# Mutations in an antibody Fv against a Pseudomonadota cupin protein

The target was an (S)-ureidoglycine aminohydrolase cupin domain-containing protein from Pseudomonadota.

Target sequence, possibly a single domain: MTQIIVDHNPSEEKLKQLGVSSWSIWDCAPSKFPLNFDSATESAYVLEGEIHVTPQGGETVVIKAGDFVVFPKGLKSNWEVTKQLKKHYKHS

Starting Fv, numbered sequentially along each chain: VH: QVQLVQSGAEVKKPGASVKVSCKASGYTFTSYDMHWVRQAPGQGLEWIGKIEPHDSETHFNQKFEDRATLTVDRSTSTVYMELSSLRSEDTAVYYCAKGLHSPGVYWGQGTTVTVSS VL: DIQMTQSPSSLSASVGDRVTITCRTSGNVYGFLAWYQQKPGKAPKLLIYNAKNLADAVPSRFSGSGSGTDYTLTISSLQPEDFATYYCQHSYDIPFTFGGGTKVEIK

Computed backbone of the complex, before any changes:
Amino acid sequence: MTQIIVDHNPSEEKLKQLGVSSWSIWDCAPSKFPLNFDSATESAYVLEGEIHVTPQGGETVVIKAGDFVVFPKGLKSNWEVTKQLKKHYKHS
Amino acid sequence: QVQLVQSGAEVKKPGASVKVSCKASGYTFTSYDMHWVRQAPGQGLEWIGKIEPHDSETHFNQKFEDRATLTVDRSTSTVYMELSSLRSEDTAVYYCAKGLHSPGVYWGQGTTVTVSS
Amino acid sequence: DIQMTQSPSSLSASVGDRVTITCRTSGNVYGFLAWYQQKPGKAPKLLIYNAKNLADAVPSRFSGSGSGTDYTLTISSLQPEDFATYYCQHSYDIPFTFGGGTKVEIK
């Protein structure tokens, strides 16, 4: 199971309950690179920017500022950061 | 004004352990990984590992995995690095560094650890 | 593990010289590369992040370039305060690794 799950409109209550504001922050300039989730699932909340994530053998998912996303363990993907990205993230 | 203040210099004998502290202030402590990097006299920089303060998850350079331990006290915003089974080649300055992958990277002042008989 | 090879290991230069330092990586780091300056007895100082972006309060004579496995730090006109050791570091994958350093000395 390697489906990317996106919540385009996460409630403030959901984000607070998950403790998103205390999660690690990652910054990334516009770029293209492969990213595989071999070791863990990543949950993320995008603070700024935009990414286009293409799973191996799947269709591109666009993830923008304000979106909550789950990248499941086992996902093999190609990332295109189209706008300067900042996100909270947590591995599980 | 990010500050990383490390504990003082240590002198140890071979076979002992050392525990170095790094107290952070001036930023949201749990939002940035804390890294440890060492530098032997006259040598380059060597990454030891990192800790994610919000959940205490750690990742290590394989070279140190059997001897290094990273812990966090979230109530005092302090990270600890412990290195066991010390040898003379562990003599180095040990640095903590916030967010070694971001434009907001900041380094502690360093802690000299000397291992001698 | 991604190995970082800096060249040269040392160089002698005069004030006003253009200095170029290279960092070659054993695998693609996709621009997740930083450059640090270190003076004796001091912690490293960030100069360049993400291969080409100048860190805050760093003079514009410093610049970074490159992609893939080949990265370059350039000092366009060397100043007296620039005599130091320079390190590249990647943050693409665990473990993070540093280049062996380049010592820039006065000629």

All structures and binding outcomes described here were computed, not measured.

## Trial 1: P to V at heavy position 103

Heavy P103, in CDR-H3, rested against target D27. After its mutation to V, the predicted affinity was higher, and the variant replaced the starting design as the baseline.

V103 made no stable contact with the target. However, heavy H101 exchanged its packing against target W26 for a hydrogen bond to D27, and heavy E52 gained one to target H91. The benefit was probably indirect, with removal of the rigid proline letting the loop settle differently.

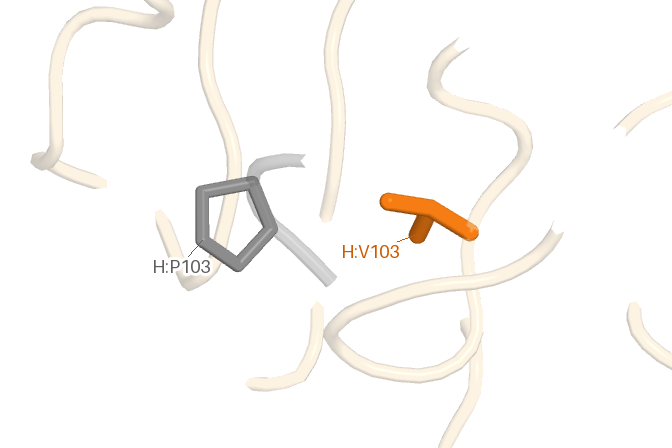
P to V at heavy position 103, with the old binder overlaid on the new pose, the old side chain gray and the new orange; target residues, otherwise blue, were too distant to draw. Each close-up shows one of several predicted models, with close polar atoms joined by dashes; the description keeps to bonds found in a majority of the models.

## Trial 2: F to L at light position 32

Light F32, in CDR-L1, lay against target W26, C28 and F33. Mutation to L was predicted to impair binding severely, and the baseline was kept.

The variant could not be placed reliably on the target, so its contacts were unknown. Leucine is hydrophobic but branched, and it probably could not match the fit of a flat ring against this largely aromatic patch.

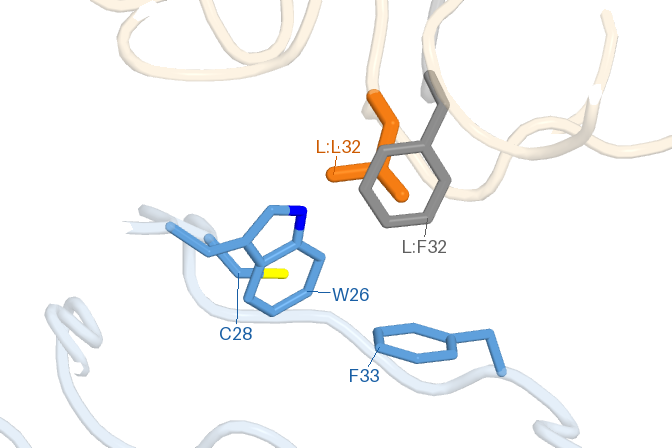
F to L at light position 32, with target W26, C28 and F33.

## Trial 3: S to N at heavy position 31

Heavy S31, in CDR-H1, touched target I25 and shared a backbone-to-backbone hydrogen bond with it. The computed verdict on the N variant was an improved binder, and it became the baseline.

N31 kept those contacts and added hydrogen bonds to the backbone of target S21 and W23. The larger side chain probably engaged this stretch more fully, although the trial did not separate size from hydrogen bonding.

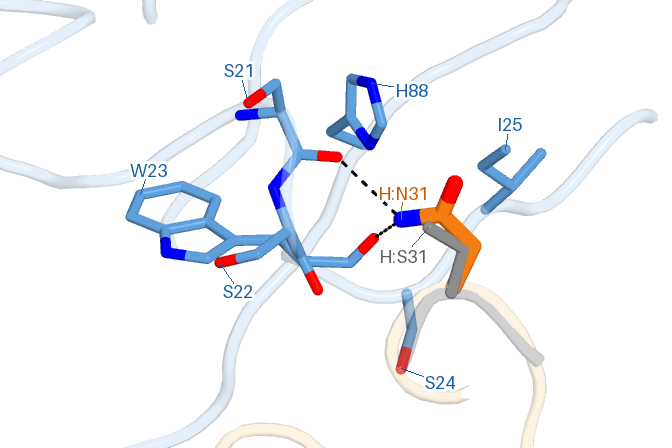
S to N at heavy position 31, with target S21 through I25 and H88.

## Trial 4: Y to K at heavy position 32

Heavy Y32, in CDR-H1, only grazed target I25. Carrying K there, the binder was expected to attach less firmly, and the mutation was dropped.

K32 also grazed I25. Heavy L100 lost its packing against target I25, while heavy H101 gave up its hydrogen bond to target D27 and returned to W26. The tyrosine may have served mainly to support CDR-H3.

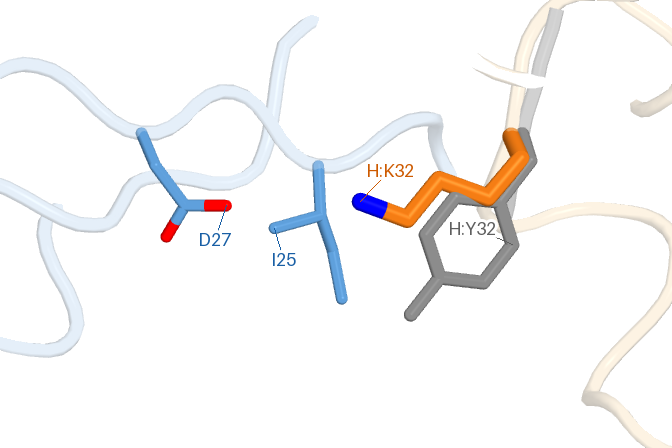
Y to K at heavy position 32, with target I25 and D27.

## Trial 5: N to Q at heavy position 31

Heavy N31 hydrogen-bonded to the backbone of target S21, W23 and I25, and lay against I25. After mutation to Q, the predicted affinity was about the same, so N stayed.

Q31 lost the W23 bond but kept the rest. Heavy S102 gained a hydrogen bond to target W26, and heavy L100 lost its packing against target I25. The site apparently accommodated a longer amide without benefiting from it.

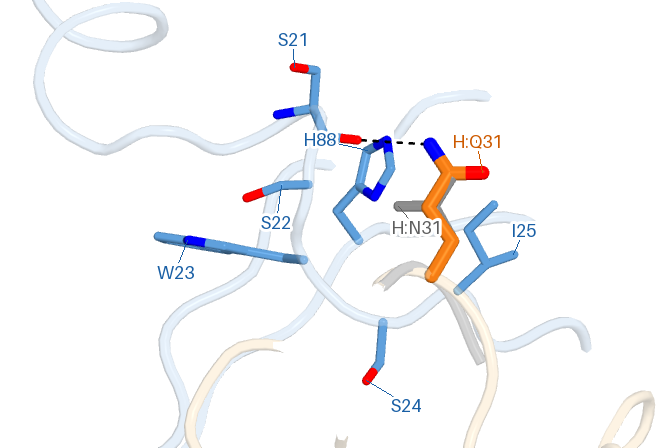
N to Q at heavy position 31, with target S21 through I25 and H88.

## Trial 6: E to Y at heavy position 57

Heavy E57, in CDR-H2, made only glancing contact with target H91. Mutation to Y gave a large predicted improvement and was carried into the baseline.

Y57 packed against target H91 and S92. Heavy E52 and H59 also settled against H91, and E52 gained a hydrogen bond to its backbone, although heavy L100 lost its packing against target I25. The broad ring probably covered the end of this target strand and helped draw CDR-H2 around it.

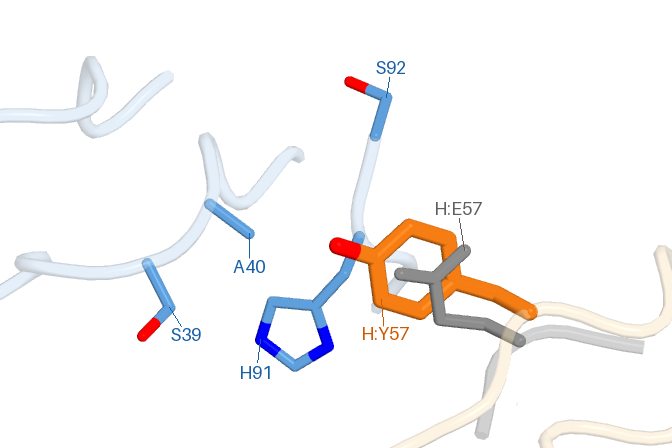
E to Y at heavy position 57, with target S39, A40, H91 and S92.

## Trial 7: D to Q at heavy position 33

Heavy D33, in CDR-H1, hydrogen-bonded to target S24 and Y89. The Q variant was modelled as an impaired binder and was set aside.

Q33 kept only the bond to Y89. Heavy E52 abandoned target H91 and bonded to S24 and Y89 instead. This suggested that these hydroxyl groups favored a nearby carboxylate, which the short aspartate supplied without disturbing CDR-H2.

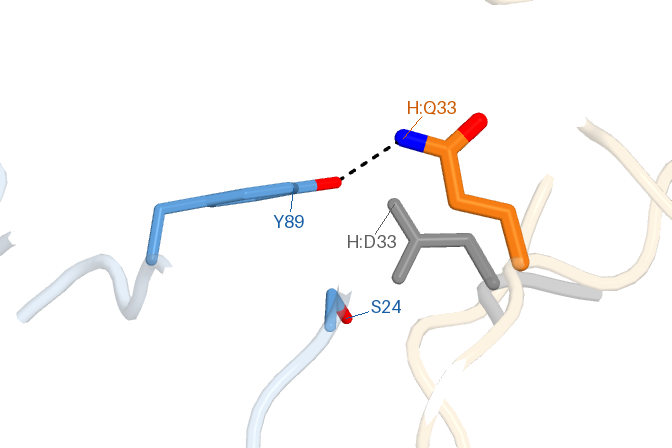
D to Q at heavy position 33, with target S24 and Y89.

## Trial 8: E to L at heavy position 52

Heavy E52, in CDR-H2, lay against target H91 and hydrogen-bonded to its side chain and backbone. Carrying L, the binder was predicted to attach about as firmly, and the baseline stood.

L52 kept the packing without the hydrogen bonds. Heavy H59 formed a hydrogen bond to target H91, and heavy Y57 reached target A40, which may have offset the loss.

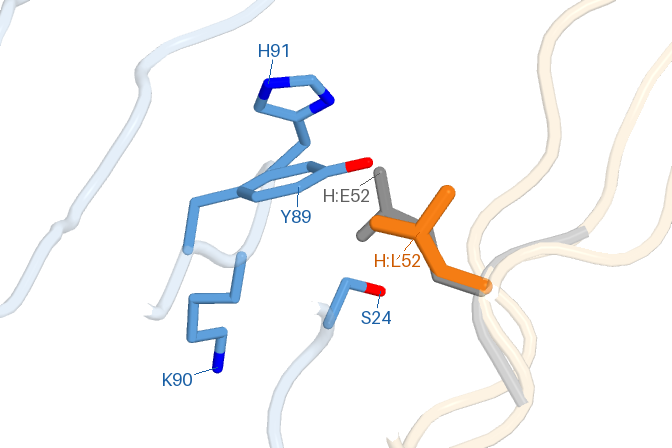
E to L at heavy position 52, with target S24, Y89, K90 and H91.

## Trial 9: F to Y at light position 32

Light F32 contacted target W26, C28 and F33, and mutation to Y added a hydroxyl to its ring. The predicted affinity was lower, so F was retained.

Y32 still met W26 and F33 but lost C28, while heavy N31 gained a hydrogen bond to the backbone of target S22. The hydroxyl probably crowded the nonpolar patch or was costly to bury there.

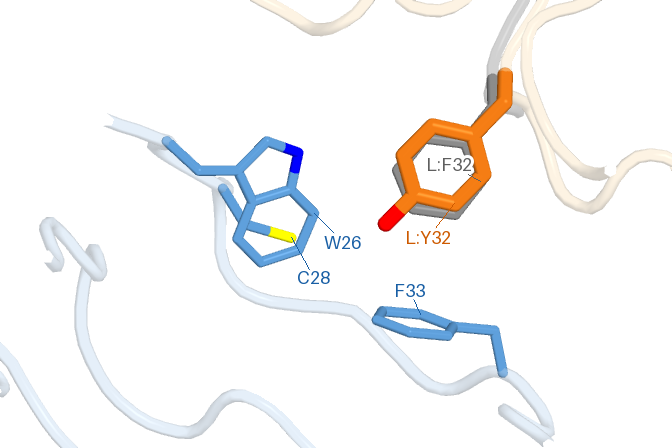
F to Y at light position 32, with target W26, C28 and F33.

## Trial 10: Y to V at heavy position 57

Heavy Y57 covered target H91 and S92. Mutation to V was predicted to impair binding and was not adopted.

V57 scarcely reached H91. Heavy H59 lost its packing against that target residue, and heavy E52 lost its bond to the H91 backbone. The earlier gain from tyrosine therefore seemed to require the large ring, beyond removal of the glutamate's charge.

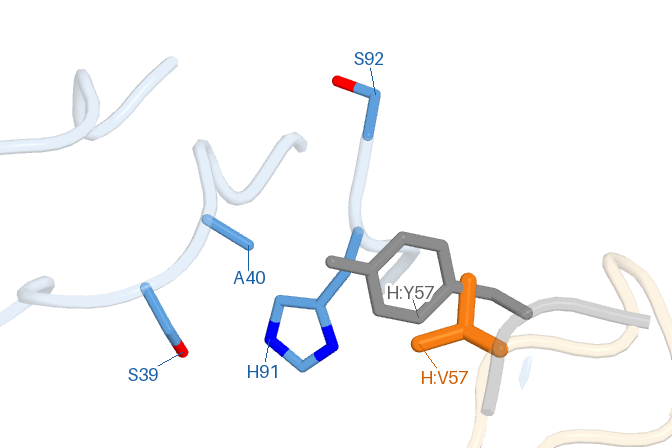
Y to V at heavy position 57, with target S39, A40, H91 and S92.

## Trial 11: Y to D at light position 30

Light Y30, in CDR-L1, rested on target F33 and P34. The computed verdict on the D variant was a weaker binder, leaving the baseline unchanged.

D30 touched F33 but no longer P34. A short, charged side chain was probably a poor partner for these nonpolar rings.

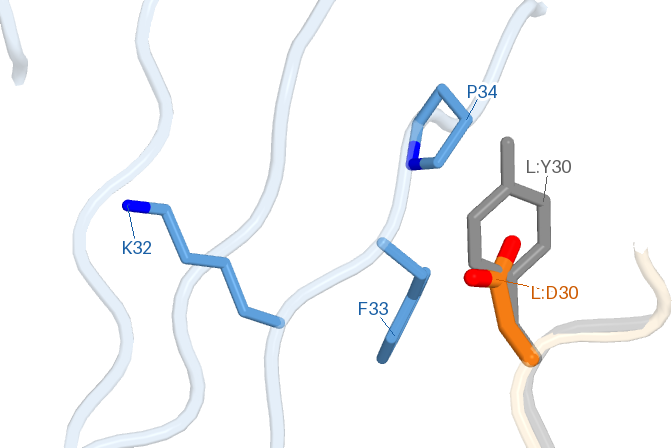
Y to D at light position 30, with target K32, F33 and P34.

## Trial 12: N to L at heavy position 31

Heavy N31 bonded to the target backbone at S21, W23 and I25, and also packed against I25. With L in its place, the binder was expected to hold about equally well, and N remained.

L31 kept the I25 contacts and traded the bonds to S21 and W23 for packing against target S22. Because N, Q and L performed alike, filling this space probably mattered more than any particular side-chain hydrogen bond.

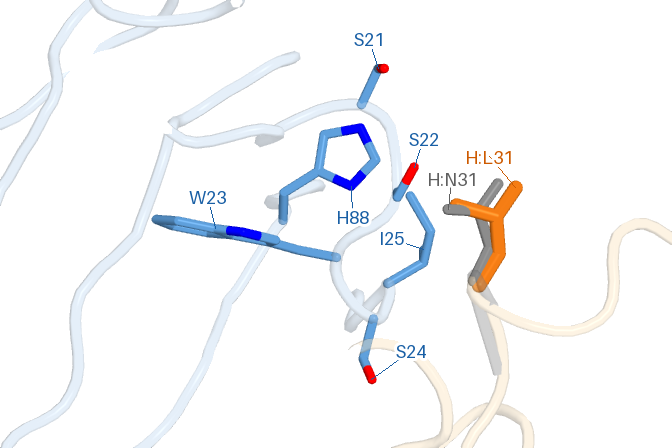
N to L at heavy position 31, with target S21 through I25 and H88.

## Trial 13: Y to V at light position 30

Light Y30, which lay against target F33 and P34, was mutated to V. The modelled affinity was lower, and the baseline kept Y.

V30 still touched both residues, but light F32 lost contact with target C28. Together with the aspartate result, this suggested that the broad ring provided coverage, and perhaps support for light F32, that small side chains could not.

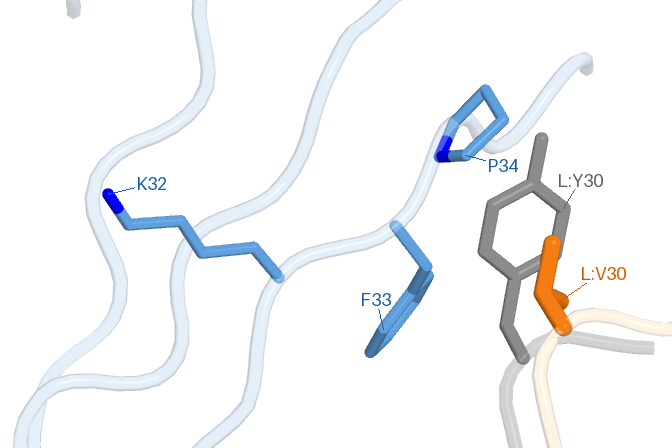
Y to V at light position 30, with target K32, F33 and P34.

## Trial 14: S to I at heavy position 102

Heavy S102, in CDR-H3, hydrogen-bonded to target W26 in the baseline. Mutation to I made little predicted difference and was not carried forward.

I102 had no persistent target contact, while heavy H101 gained packing against target D27. Either the serine's bond contributed little or the new packing compensated for it.

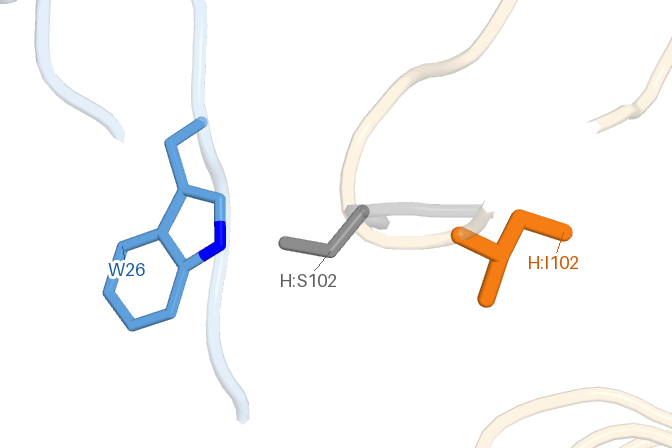
S to I at heavy position 102, with target W26.

## Trial 15: Y to F at light position 92

Light Y92, in CDR-L3, hydrogen-bonded to the backbone of target P34. The F variant was computed to be a roughly equivalent binder, so Y stayed.

Lacking the hydroxyl, F92 packed against P34 instead. Nonpolar contact with the proline apparently served about as well as the hydrogen bond.

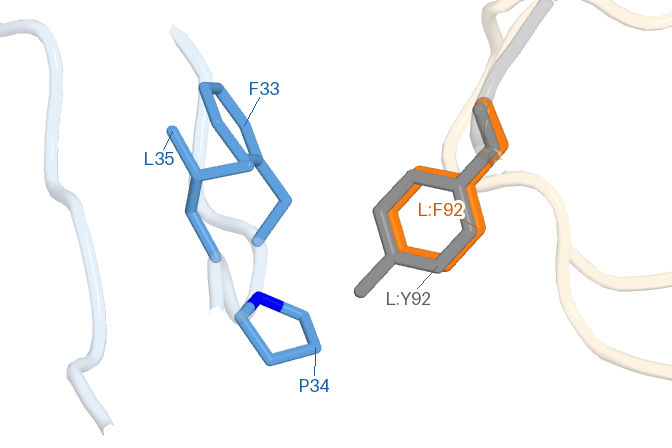
Y to F at light position 92, with target F33, P34 and L35.

## Trial 16: L to I at heavy position 100

Heavy L100, in CDR-H3, lightly brushed target D27. Carrying I, the binder was predicted to attach with similar firmness, and the baseline was kept.

I100 made no lasting contact with the target. With so little contact at stake, moving the side chain's branch point probably mattered little.

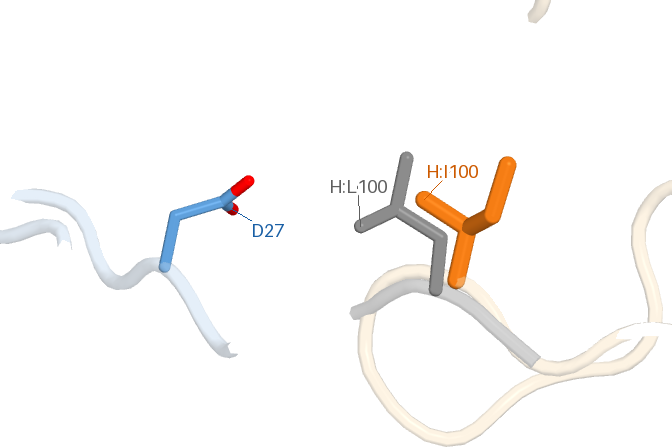
L to I at heavy position 100, with target D27.

## The final design and what the predictions favored

The best design carried three heavy-chain mutations: P to V at position 103, S to N at position 31 and E to Y at position 57. It was predicted to bind far better than the starting design, and its interface was modelled with confidence.

Final sequence: VH: QVQLVQSGAEVKKPGASVKVSCKASGYTFTNYDMHWVRQAPGQGLEWIGKIEPHDSYTHFNQKFEDRATLTVDRSTSTVYMELSSLRSEDTAVYYCAKGLHSVGVYWGQGTTVTVSS VL: DIQMTQSPSSLSASVGDRVTITCRTSGNVYGFLAWYQQKPGKAPKLLIYNAKNLADAVPSRFSGSGSGTDYTLTISSLQPEDFATYYCQHSYDIPFTFGGGTKVEIK

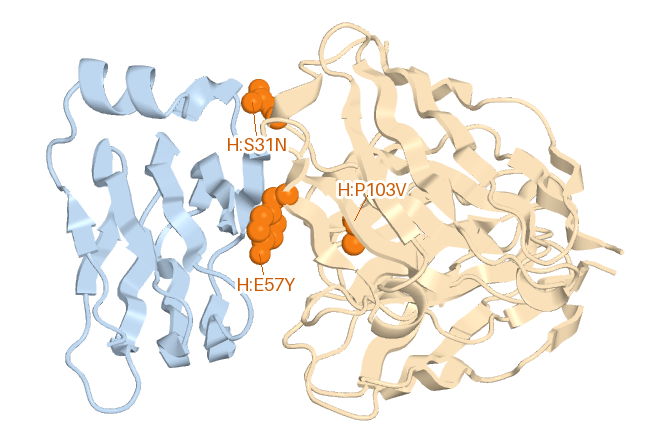
The whole final complex, with the target pale blue, the binder pale orange and the side chains that differ from the start as orange spheres.

The predictions favored aromatic rings at two sites. At target H91 and S92, Y at heavy position 57 outperformed both E and V. At the patch formed by target W26, C28, F33 and P34, the preferred residues were light F32 and Y30. Between these sites, the short carboxylate of heavy D33 suited target S24 and Y89. Heavy position 31 favored a side chain larger than serine, polar or not, while its backbone bonded to target I25. Heavy T30 contacted target S22, and heavy H54 met target S22, W23 and K90, but neither was varied.

The models tolerated L at heavy position 52, I at heavy position 100 or 102, and F at light position 92, so several hydrogen bonds appeared replaceable. They disfavored Y and especially L at light position 32, D or V at light position 30, and Q at heavy position 33. They also favored Y over K at heavy position 32 and V over P at heavy position 103, probably because these residues shaped how CDR-H3 met the target.